A nanobody against a Streptomyces DUF6415 protein

A tryptophan stands out on the helical face where this nanobody is modelled to sit, with a tyrosine, an isoleucine and a leucine nearby and several arginines and glutamines around them. The target is a DUF6415 family natural product biosynthesis protein from an unclassified Streptomyces, and the sequence may be just one domain of it. All the structures and outcomes here come from a prediction model, and none has been tested at the bench.

The target sequence is MLGLLRRWAWTALDSEAVLDDVATALDGMTPSEEAIGTFVRRLRGHLMQLVDIAVSTRVRQKSAYADILIQQARALRAEEMPGGHHRGVPHLRRTAWFVSELLDQLVALGSIEGAA

The starting nanobody is QVQLVESGGGLVQAGGSLRLSCAASGNIFSINAMGWYRQTPGSQRELVATISNTDGSFAGNTNYVDSVKGRFTISGDNAKNTVYLQMSSLKPEDTAVYYCNLVDLDRRRFRLYEYWGQGTQVTVSS

Here is the predicted structure of the unmutated complex.
């Protein structure tokens, strides 16, 4: 017998927090120089959680659209954190866009529960 | 505006081979994916194979549905914006309408554009 930890049950994704962070990054005021790094890290966290859900639910085998989003999400995560505010803001917004698009695809493909 | 032109379908005996082509006309962005889906009457369209262009080259960025691995090969020609699906060891269950697909990423405007071909029939007889 073992206390194996399994990483699944993505139905508990905090979609409200994800949507709030996306809205702030795309439509909100530009974050301060001090806050931008933390915000980028949080959005990258959301992005990788969505990628994990997509892989575990075999979305890549169903949709070329989702597959290209996953590939680009991984490429973005592999980029170095941007230095300074002027490079950080475009990176933040690009990250938020991928989060938004991948979330929409996962809802459309049934990997994540959308509006009832 | 992008258009997809498919060719290469037809009738073939089980164990035979076919090669499908799909050419994209118009300007496409440097990051894109092209590929093939297939559909039988009464079923949902299923992805067959894709190839991605993420660095100005199609090489090494392929994805296949499990049922065609080892039998089908997707390849691309960047100069012609064309992808090919080489289908070998064909089985009756491969009979379907095959649709070319393009997903084109505009990174500057944060938009994905998706395009579909008209479909080409592949029929594999016993």
């Amino acid at each position: 017998m073992l206390g194996l930890l399994r990483r699944w049950a993505w139905t508990a994704l905090d979609s409200e927090a994800v949507l709030d962070d996306v809205a702030t990054a795309l439509d909100g005021m530009t974050p301060s120089e001090e806050a931008i790094g933390t915000f980028v890290r949080r959005l990258r966290g959301h992005l990788m959680q969505l990628v994990d859900i997509a892989v575990s639910t075999r979305v890549r085998q169903k949709s070329a659209y989702a597959d290209i989003l996953i590939q680009q999400a991984r490429a973005l995560r592999a980029e170095e954190m941007p230095g300074g505010h002027h490079r950080g803001v475009p990176h933040l917004r690009r990250t938020a866009w991928f989060v938004s698009e991948l979330l929409d695809q996962l809802v459309a493909l049934g990997s994540i529960e959308g509006a009832a | 505006q992008v258009q997809l032109v498919e060719s290469g379908g037809g009738l073939v005996q089980a164990g035979g081979s076919l090669r499908l082509s799909c050419a994209a006309s118009g300007n496409i962005f440097s990051i894109n994916a092209m590929g093939w889906y297939r559909q039988t009457p009464g079923s949902q369209r299923e992805l067959v194979a894709t190839i991605s262009n993420t660095d100005g080259s199609f090489a090494g960025n392929t994805n296949y549905v499990d049922s065609v691995k080892g039998r089908f090969t997707i390849s691309g020609d960047n100069a012609k914006n064309t992808v090919y699906l080489q289908m070998s060891s064909l089985k009756p269950e491969d009979t379907a309408v095959y649709y070319c697909n393009l997903v084109d990423l505009d990174r500057r405007r944060f938009r994905l554009y998706e395009y579909w071909g008209q479909g080409t029939q592949v029929t594999v007889s016993s």

Residues are numbered sequentially along each chain, with no antibody scheme applied. The tryptophan is the target's Trp97, which shares a helix with Arg94 and Phe98, while another helical stretch supplies Ala64, Tyr65, Ile68, Leu69 and Gln72. The nanobody reaches this surface mainly through CDR3, with help from the other loops and the framework, whose Tyr37 hydrogen bonds to the backbone of the target's Ala64. Each candidate is made from the best design so far, the template, and compared with it.

We begin with I31A in CDR1, where the isoleucine rests against the target's Ile68 and Gln72. This candidate ranks lower. Alanine only grazes those residues, and the binder also loses the contacts of its Leu47 with Ala64 and its Leu112 with Ile68. Shortening the side chain probably removes hydrophobic support that helps seat the neighbouring parts of the interface, and Ile31 stays.

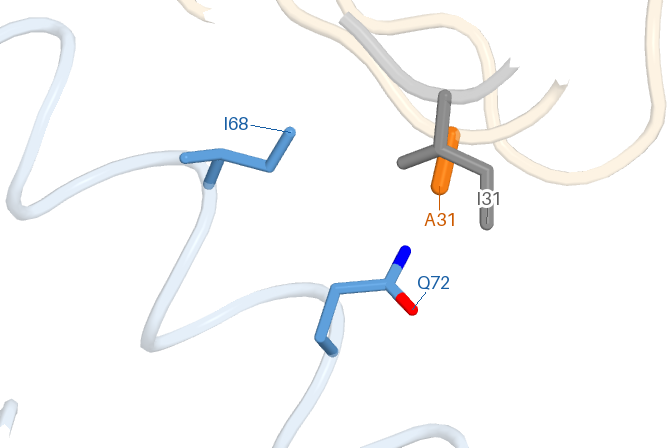
I31A beside the target's Ile68 and Gln72, with the old side chain in gray, the new one in orange and target residues in blue. Throughout, dashed lines are the polar contacts of just the one model drawn; some don't hold up in repeat predictions, and the text doesn't count them.

F110G removes a CDR3 phenylalanine that lies against the target's Arg94 and Trp97 and makes a backbone hydrogen bond to Trp97. The result is superior by the score and becomes the template. Glycine does little more than brush Arg94 and Phe98, but the pose shifts: the binder's Arg111 now meets Trp97, and its Asn32 meets Ile68. In exchange, Ile31 lets go of Gln72, and Leu47 of Ser63 and Ala64. Losing the ring, or gaining glycine's backbone freedom, may let the loop settle more comfortably. A residue can make good-looking contacts and still hold a binder in a less favorable pose.

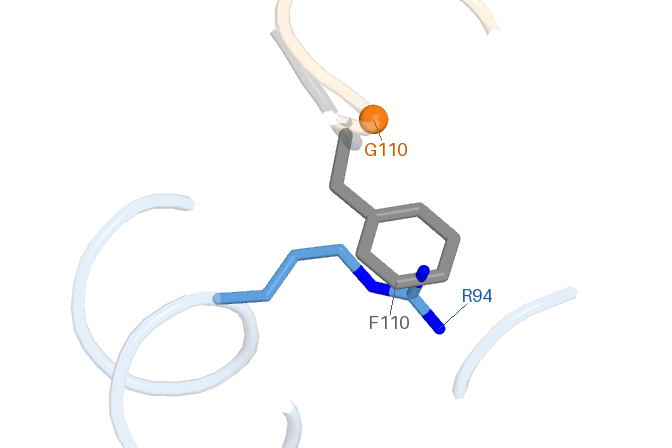
F110G near the target's Arg94, with the Phe110 binder laid onto the pose of the Gly110 binder.

G110L+L112N changes that lightly engaged glycine along with the CDR3 leucine that sits against the target's Tyr65, Ile68 and Leu69. It ranks far lower, and the model cannot place the binder reliably, so there are no new contacts to read. Asparagine brings a polar amide to a hydrophobic patch, and leucine restores bulk at 110. Either could be responsible, and neither is kept.

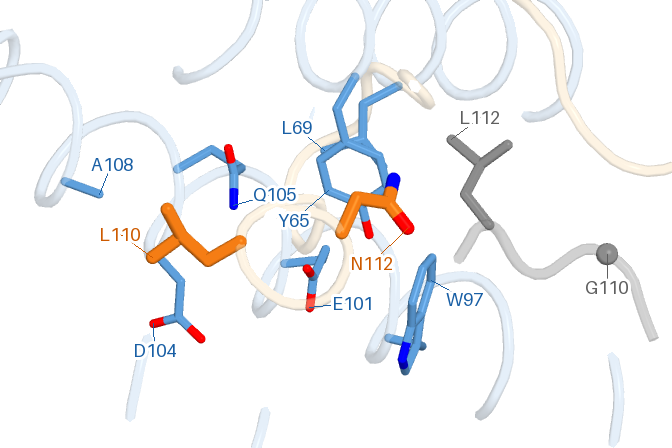
G110L+L112N laid onto the template's pose, with target residues including Tyr65, Leu69 and Trp97.

R109N replaces a CDR3 arginine that has only a glancing contact with the target's Arg94. The ranking is essentially unchanged. Asparagine is just as peripheral, though the binder's Leu105 loses touch with Gln72. One might expect a benefit from removing a positive charge near another, but this side chain seems too loosely engaged for its charge to matter much. The template keeps Arg109.

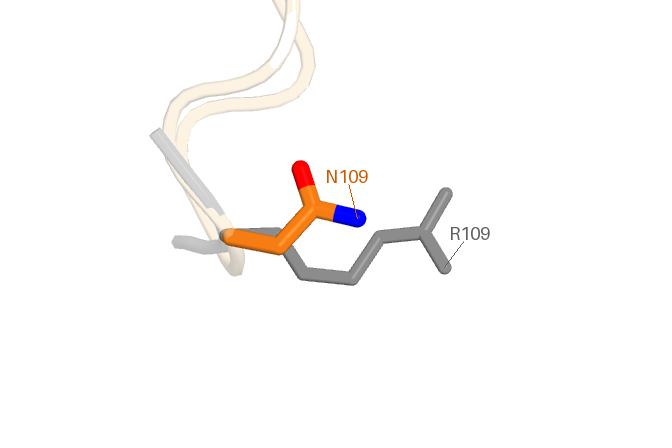
R109N in the binder, with no target residue close enough to be drawn.

In L112P+Y113I, the leucine on the target's Tyr65, Ile68 and Leu69 is replaced together with the next residue, a tyrosine that just skims Tyr65. The pair comes out about level with the template and is not adopted. Proline retains the leucine's partners and adds Trp97 and Phe98, while isoleucine is as marginal as the tyrosine was. The framework's Gln44 also gains a hydrogen bond to the backbone of the target's Ala108. A compact nonpolar ring apparently can stand in for leucine, at least in this pairing, although the extra contacts bring no clear gain.

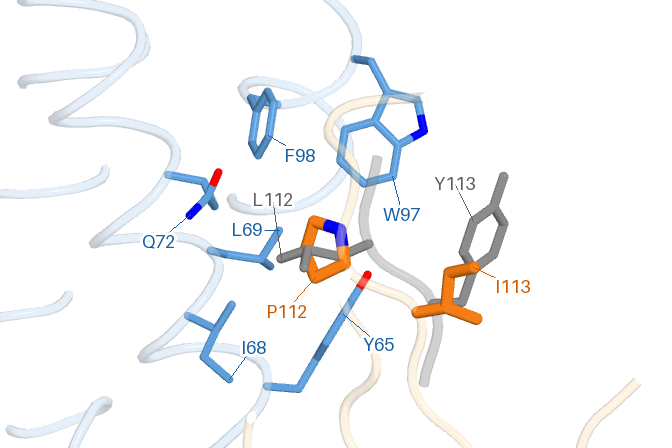
L112P+Y113I with the target's Tyr65, Ile68, Leu69, Gln72, Trp97 and Phe98.

G110E+Y113L alters two positions on the fringe of the interface, the glycine near the target's Arg94 and Phe98 and the tyrosine near its Tyr65. By the score it is neither superior nor inferior, so the template stands. Glutamate lies along Arg94 and forms a salt bridge with it, while leucine stays at the edge of Tyr65. The charges are complementary, but an exposed ion pair often earns little once the cost of shedding water is paid, and glycine's flexibility is given up to make this one.

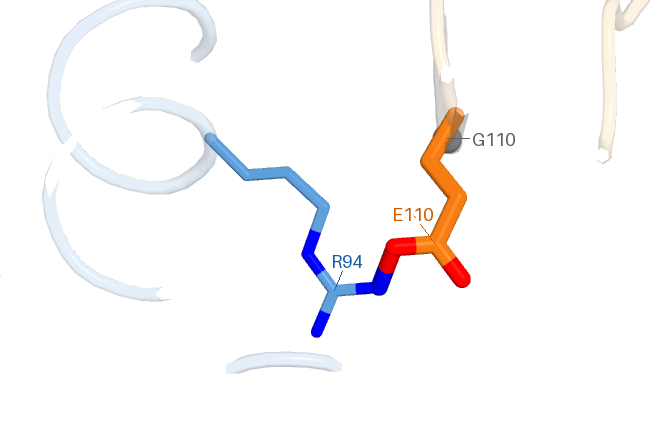
G110E and the target's Arg94.

L112F+Y113F puts phenylalanine in place of both the leucine against the target's Tyr65, Ile68 and Leu69 and the tyrosine bordering Tyr65. This candidate is far inferior by the score. Phe112 keeps Tyr65 and Ile68 and reaches Gln72 and Trp97, but misses Leu69, and Phe113 finds no lasting partner. The framework's Tyr37 and Leu47 pick up the target's Ser63, while in CDR3 Val103 loses Ala64 and Leu105 loses Gln72. The larger ring at 112 may prop the loop out of position, though the mutation at 113 could contribute. Both are dropped.

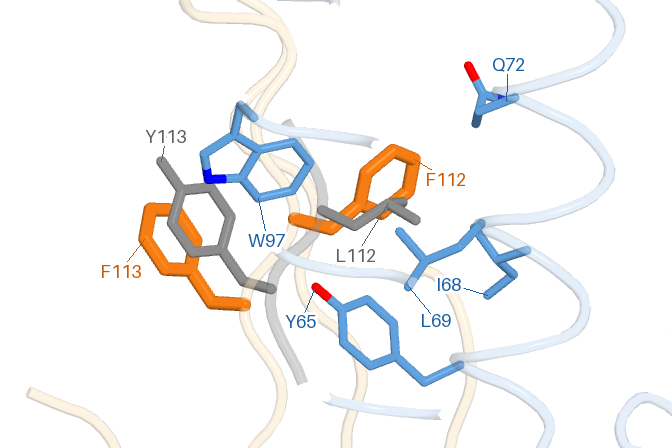
L112F+Y113F with the target's Tyr65, Ile68, Leu69, Gln72 and Trp97.

R111W acts alone on the CDR3 arginine that lies against the target's Trp97. The ranking falls a long way, and the prediction no longer settles on a trustworthy arrangement of the two proteins. Pairing one tryptophan with another sounds attractive, but the rigid double ring may be too broad for the space available. Without dependable contacts that remains a guess, and the mutation is discarded.

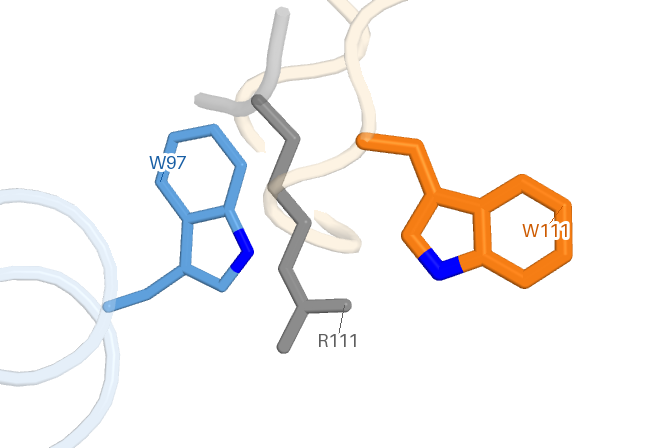
R111W next to the target's Trp97.

A33V+Y113R enlarges a CDR1 alanine that lightly touches the target's Ala64 and Ile68, and puts a charge in place of the tyrosine near Tyr65. It ranks much lower than the template and is set aside. Valine does make firmer contact with Ile68, but the binder's Asn32 loses that same residue, its Thr50 loses Ala64, and Arg113 has no consistent contact. The branched valine may crowd a close approach to the helix, though its effect cannot be separated from the arginine's.

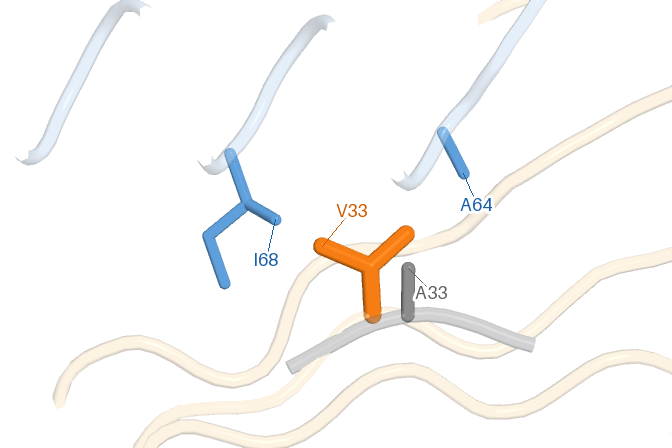
A33V with the target's Ala64 and Ile68.

L112T+E114L changes two CDR3 residues that share the target's Tyr65, the leucine also covering Ile68 and Leu69. Here the score puts the candidate far below the template, and its placement is too uncertain to interpret. Threonine is shorter and more polar than leucine, so it plausibly covers the hydrophobic patch poorly. Losing the glutamate's contact with Tyr65 could matter as well, and both original residues stay.

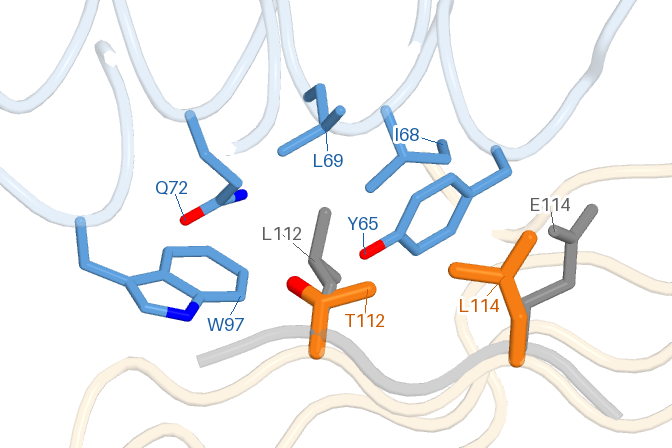
L112T+E114L laid onto the template's pose, with the target's Tyr65, Ile68, Leu69, Gln72 and Trp97.

A33S adds just a hydroxyl to the CDR1 alanine near the target's Ala64 and Ile68. It is inferior by the score. Serine touches them as faintly as alanine does, yet the binder's Thr50 and Val103 both come away from Ala64, and Leu105 from Gln72. A polar group facing a nonpolar surface may be enough to disturb the seating. Together with the valine candidate, this suggests a preference for something both small and nonpolar, and Ala33 remains.

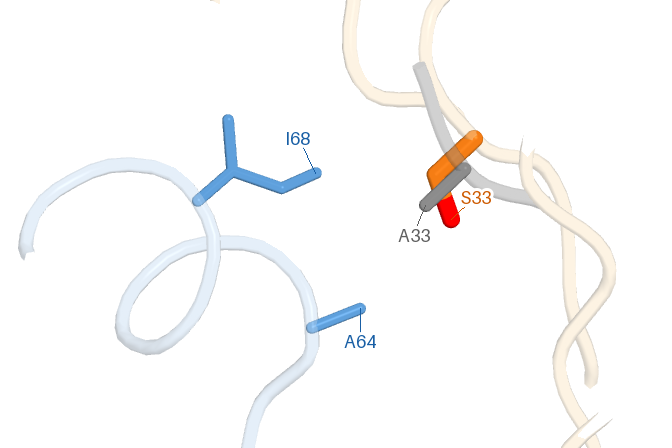
A33S with the target's Ala64 and Ile68.

T50P+R111M replaces the CDR2 threonine that rests on the target's Ala64 and the CDR3 arginine on its Trp97. The combination ranks far lower and goes no further. Methionine maintains the contact with Trp97, whereas proline hardly reaches Ala64. Proline lacks a backbone NH and could distort the strand leading into CDR2, which makes it a natural suspect, but methionine is not cleared simply because it still touches its partner.

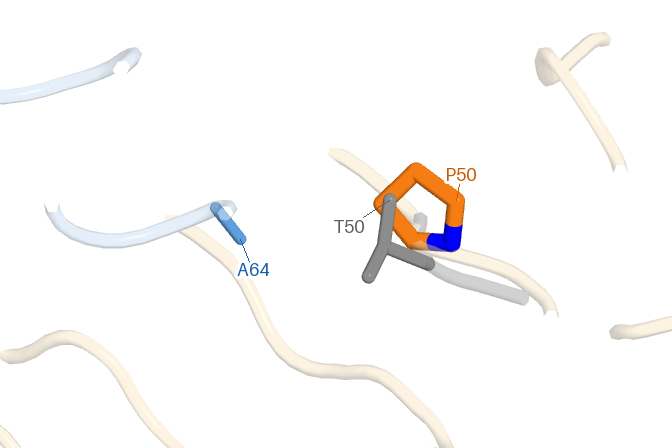
T50P and the target's Ala64.

T54A+E114P trims a CDR2 threonine that has a slight contact with the target's Gln71 and replaces the CDR3 glutamate lying against Tyr65. This one is much inferior to the template, with no binding geometry the model is sure of. Proline may constrain the base of CDR3 unfavorably while removing the glutamate's contact. Both candidates that change Glu114 fare badly, but each carries another mutation, so the case for keeping it is circumstantial.

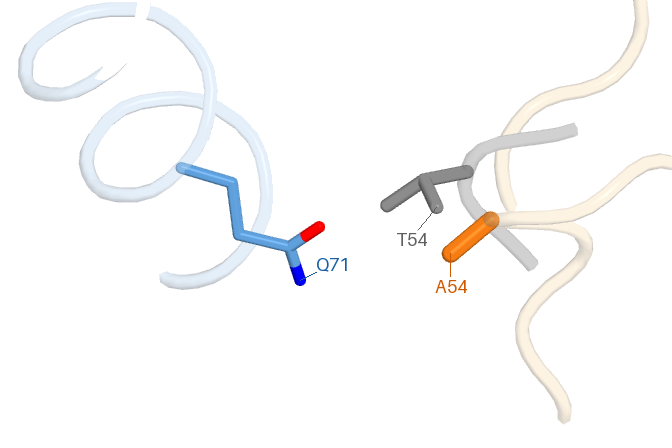
T54A laid onto the template's pose, near the target's Gln71.

L105R+L112F exchanges two CDR3 leucines, one against the target's Gln72 and the other against Tyr65, Ile68 and Leu69. A large drop in rank follows, and the docking becomes unreliable. Arginine introduces a long, charged side chain beside the hydrophobic patch, and phenylalanine again adds bulk within it. The result fits the idea that position 112 has limited room, without proving it. Both leucines are retained.

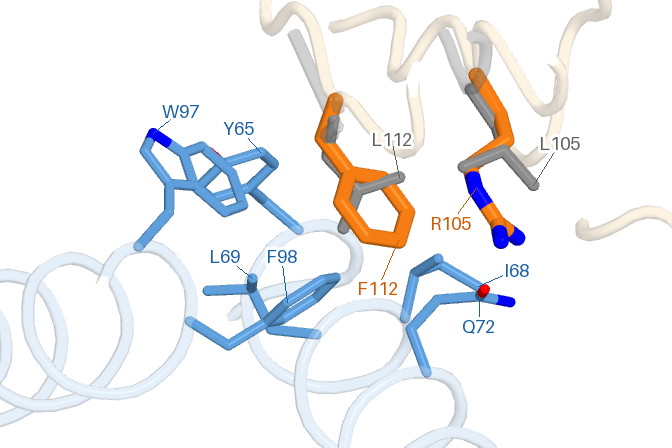
L105R+L112F laid onto the template's pose, with the target's Tyr65, Ile68, Leu69, Gln72, Trp97 and Phe98.

N32Q+R111Y lengthens the CDR1 asparagine that touches the target's Ile68 and gives an aromatic ring to the CDR3 position on Trp97. It ranks higher, and both mutations pass into the new template. Glutamine keeps the contact with Ile68, while tyrosine lies against Arg94 as well as Trp97. A single ring may bridge those side chains where tryptophan's double ring does not fit, and it removes a positive charge from beside Arg94. The visible gain in contact is at 111, but neither mutation is tried alone, so the credit belongs to the pair.

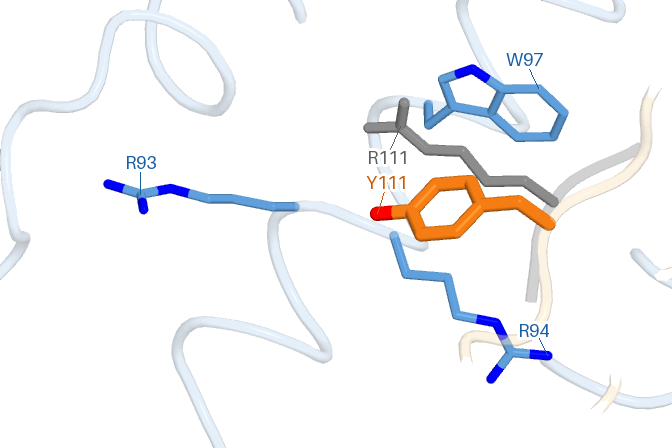
R111Y with the target's Arg93, Arg94 and Trp97.

G110E now comes by itself, in the template carrying Gln32 and Tyr111, where the glycine still only brushes the target's Arg94 and Phe98. The candidate ranks lower, and glycine stays. Glutamate again leans on Arg94 and forms the salt bridge, but this time it also comes close to the target's Glu79. Repulsion between the carboxylates may outweigh the ion pair. In neither setting does that salt bridge yield a superior design.

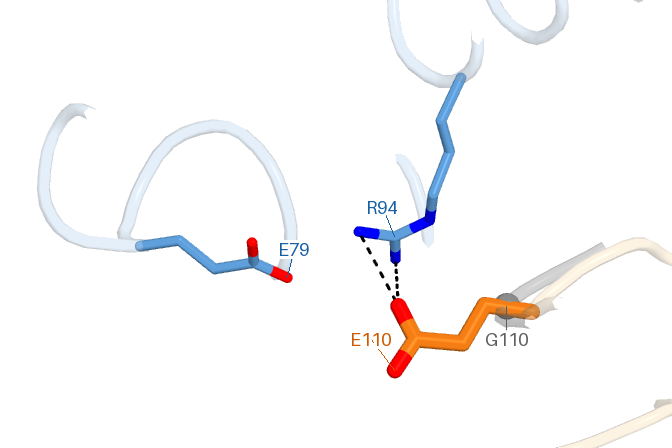
G110E with the target's Glu79 and Arg94.

The best design overall carries N32Q+F110G+R111Y. It ranks far higher than the starting nanobody, and its interface is predicted with confidence.

Its sequence is QVQLVESGGGLVQAGGSLRLSCAASGNIFSIQAMGWYRQTPGSQRELVATISNTDGSFAGNTNYVDSVKGRFTISGDNAKNTVYLQMSSLKPEDTAVYYCNLVDLDRRRGYLYEYWGQGTQVTVSS

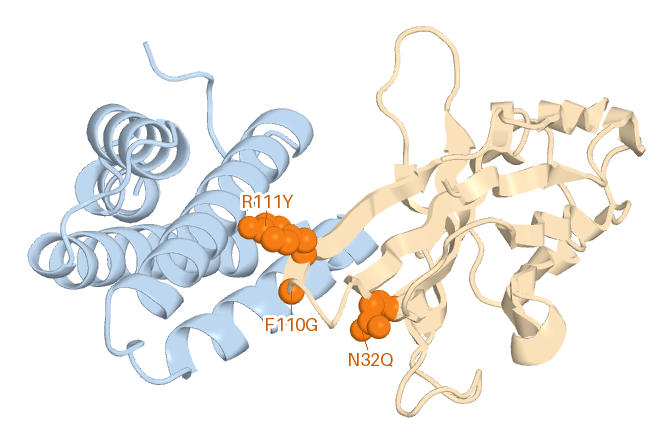
The whole final complex, with the target in pale blue, the binder in pale orange and the side chains that differ from the start as orange spheres.

What the predictions favor on this target is a close, mostly nonpolar fit along the helix carrying Ala64, Tyr65, Ile68 and Leu69. The binder's Val103 and Leu112 cover that patch, with Leu105 on Gln72, Gln32 on Ile68 and Glu114 on Tyr65. Tyr37 and Thr50 hold Ala64, and Leu47 rests on Lys62. Position 112 appears to want a compact hydrophobic side chain: leucine serves and proline is tolerated, whereas every candidate with asparagine, threonine or phenylalanine there ranks far lower, always alongside another mutation. In CDR1, the predictions prefer isoleucine to alanine at 31 and a plain alanine at 33.

At the target's Arg94 and Trp97, the favored arrangement is glycine at 110 followed by tyrosine at 111, the latter tested together with Gln32. The predictions argue against phenylalanine at 110, tryptophan at 111 and a carboxylate that approaches the target's Glu79, and more tentatively against proline at 50 or 114. Position 109 accepts asparagine and 113 accepts isoleucine or leucine in the pairings tried, with no clear gain. Added contacts or a new salt bridge are not enough by themselves, and the modelled interface does best when a mutation leaves the binder well seated on the hydrophobic patch.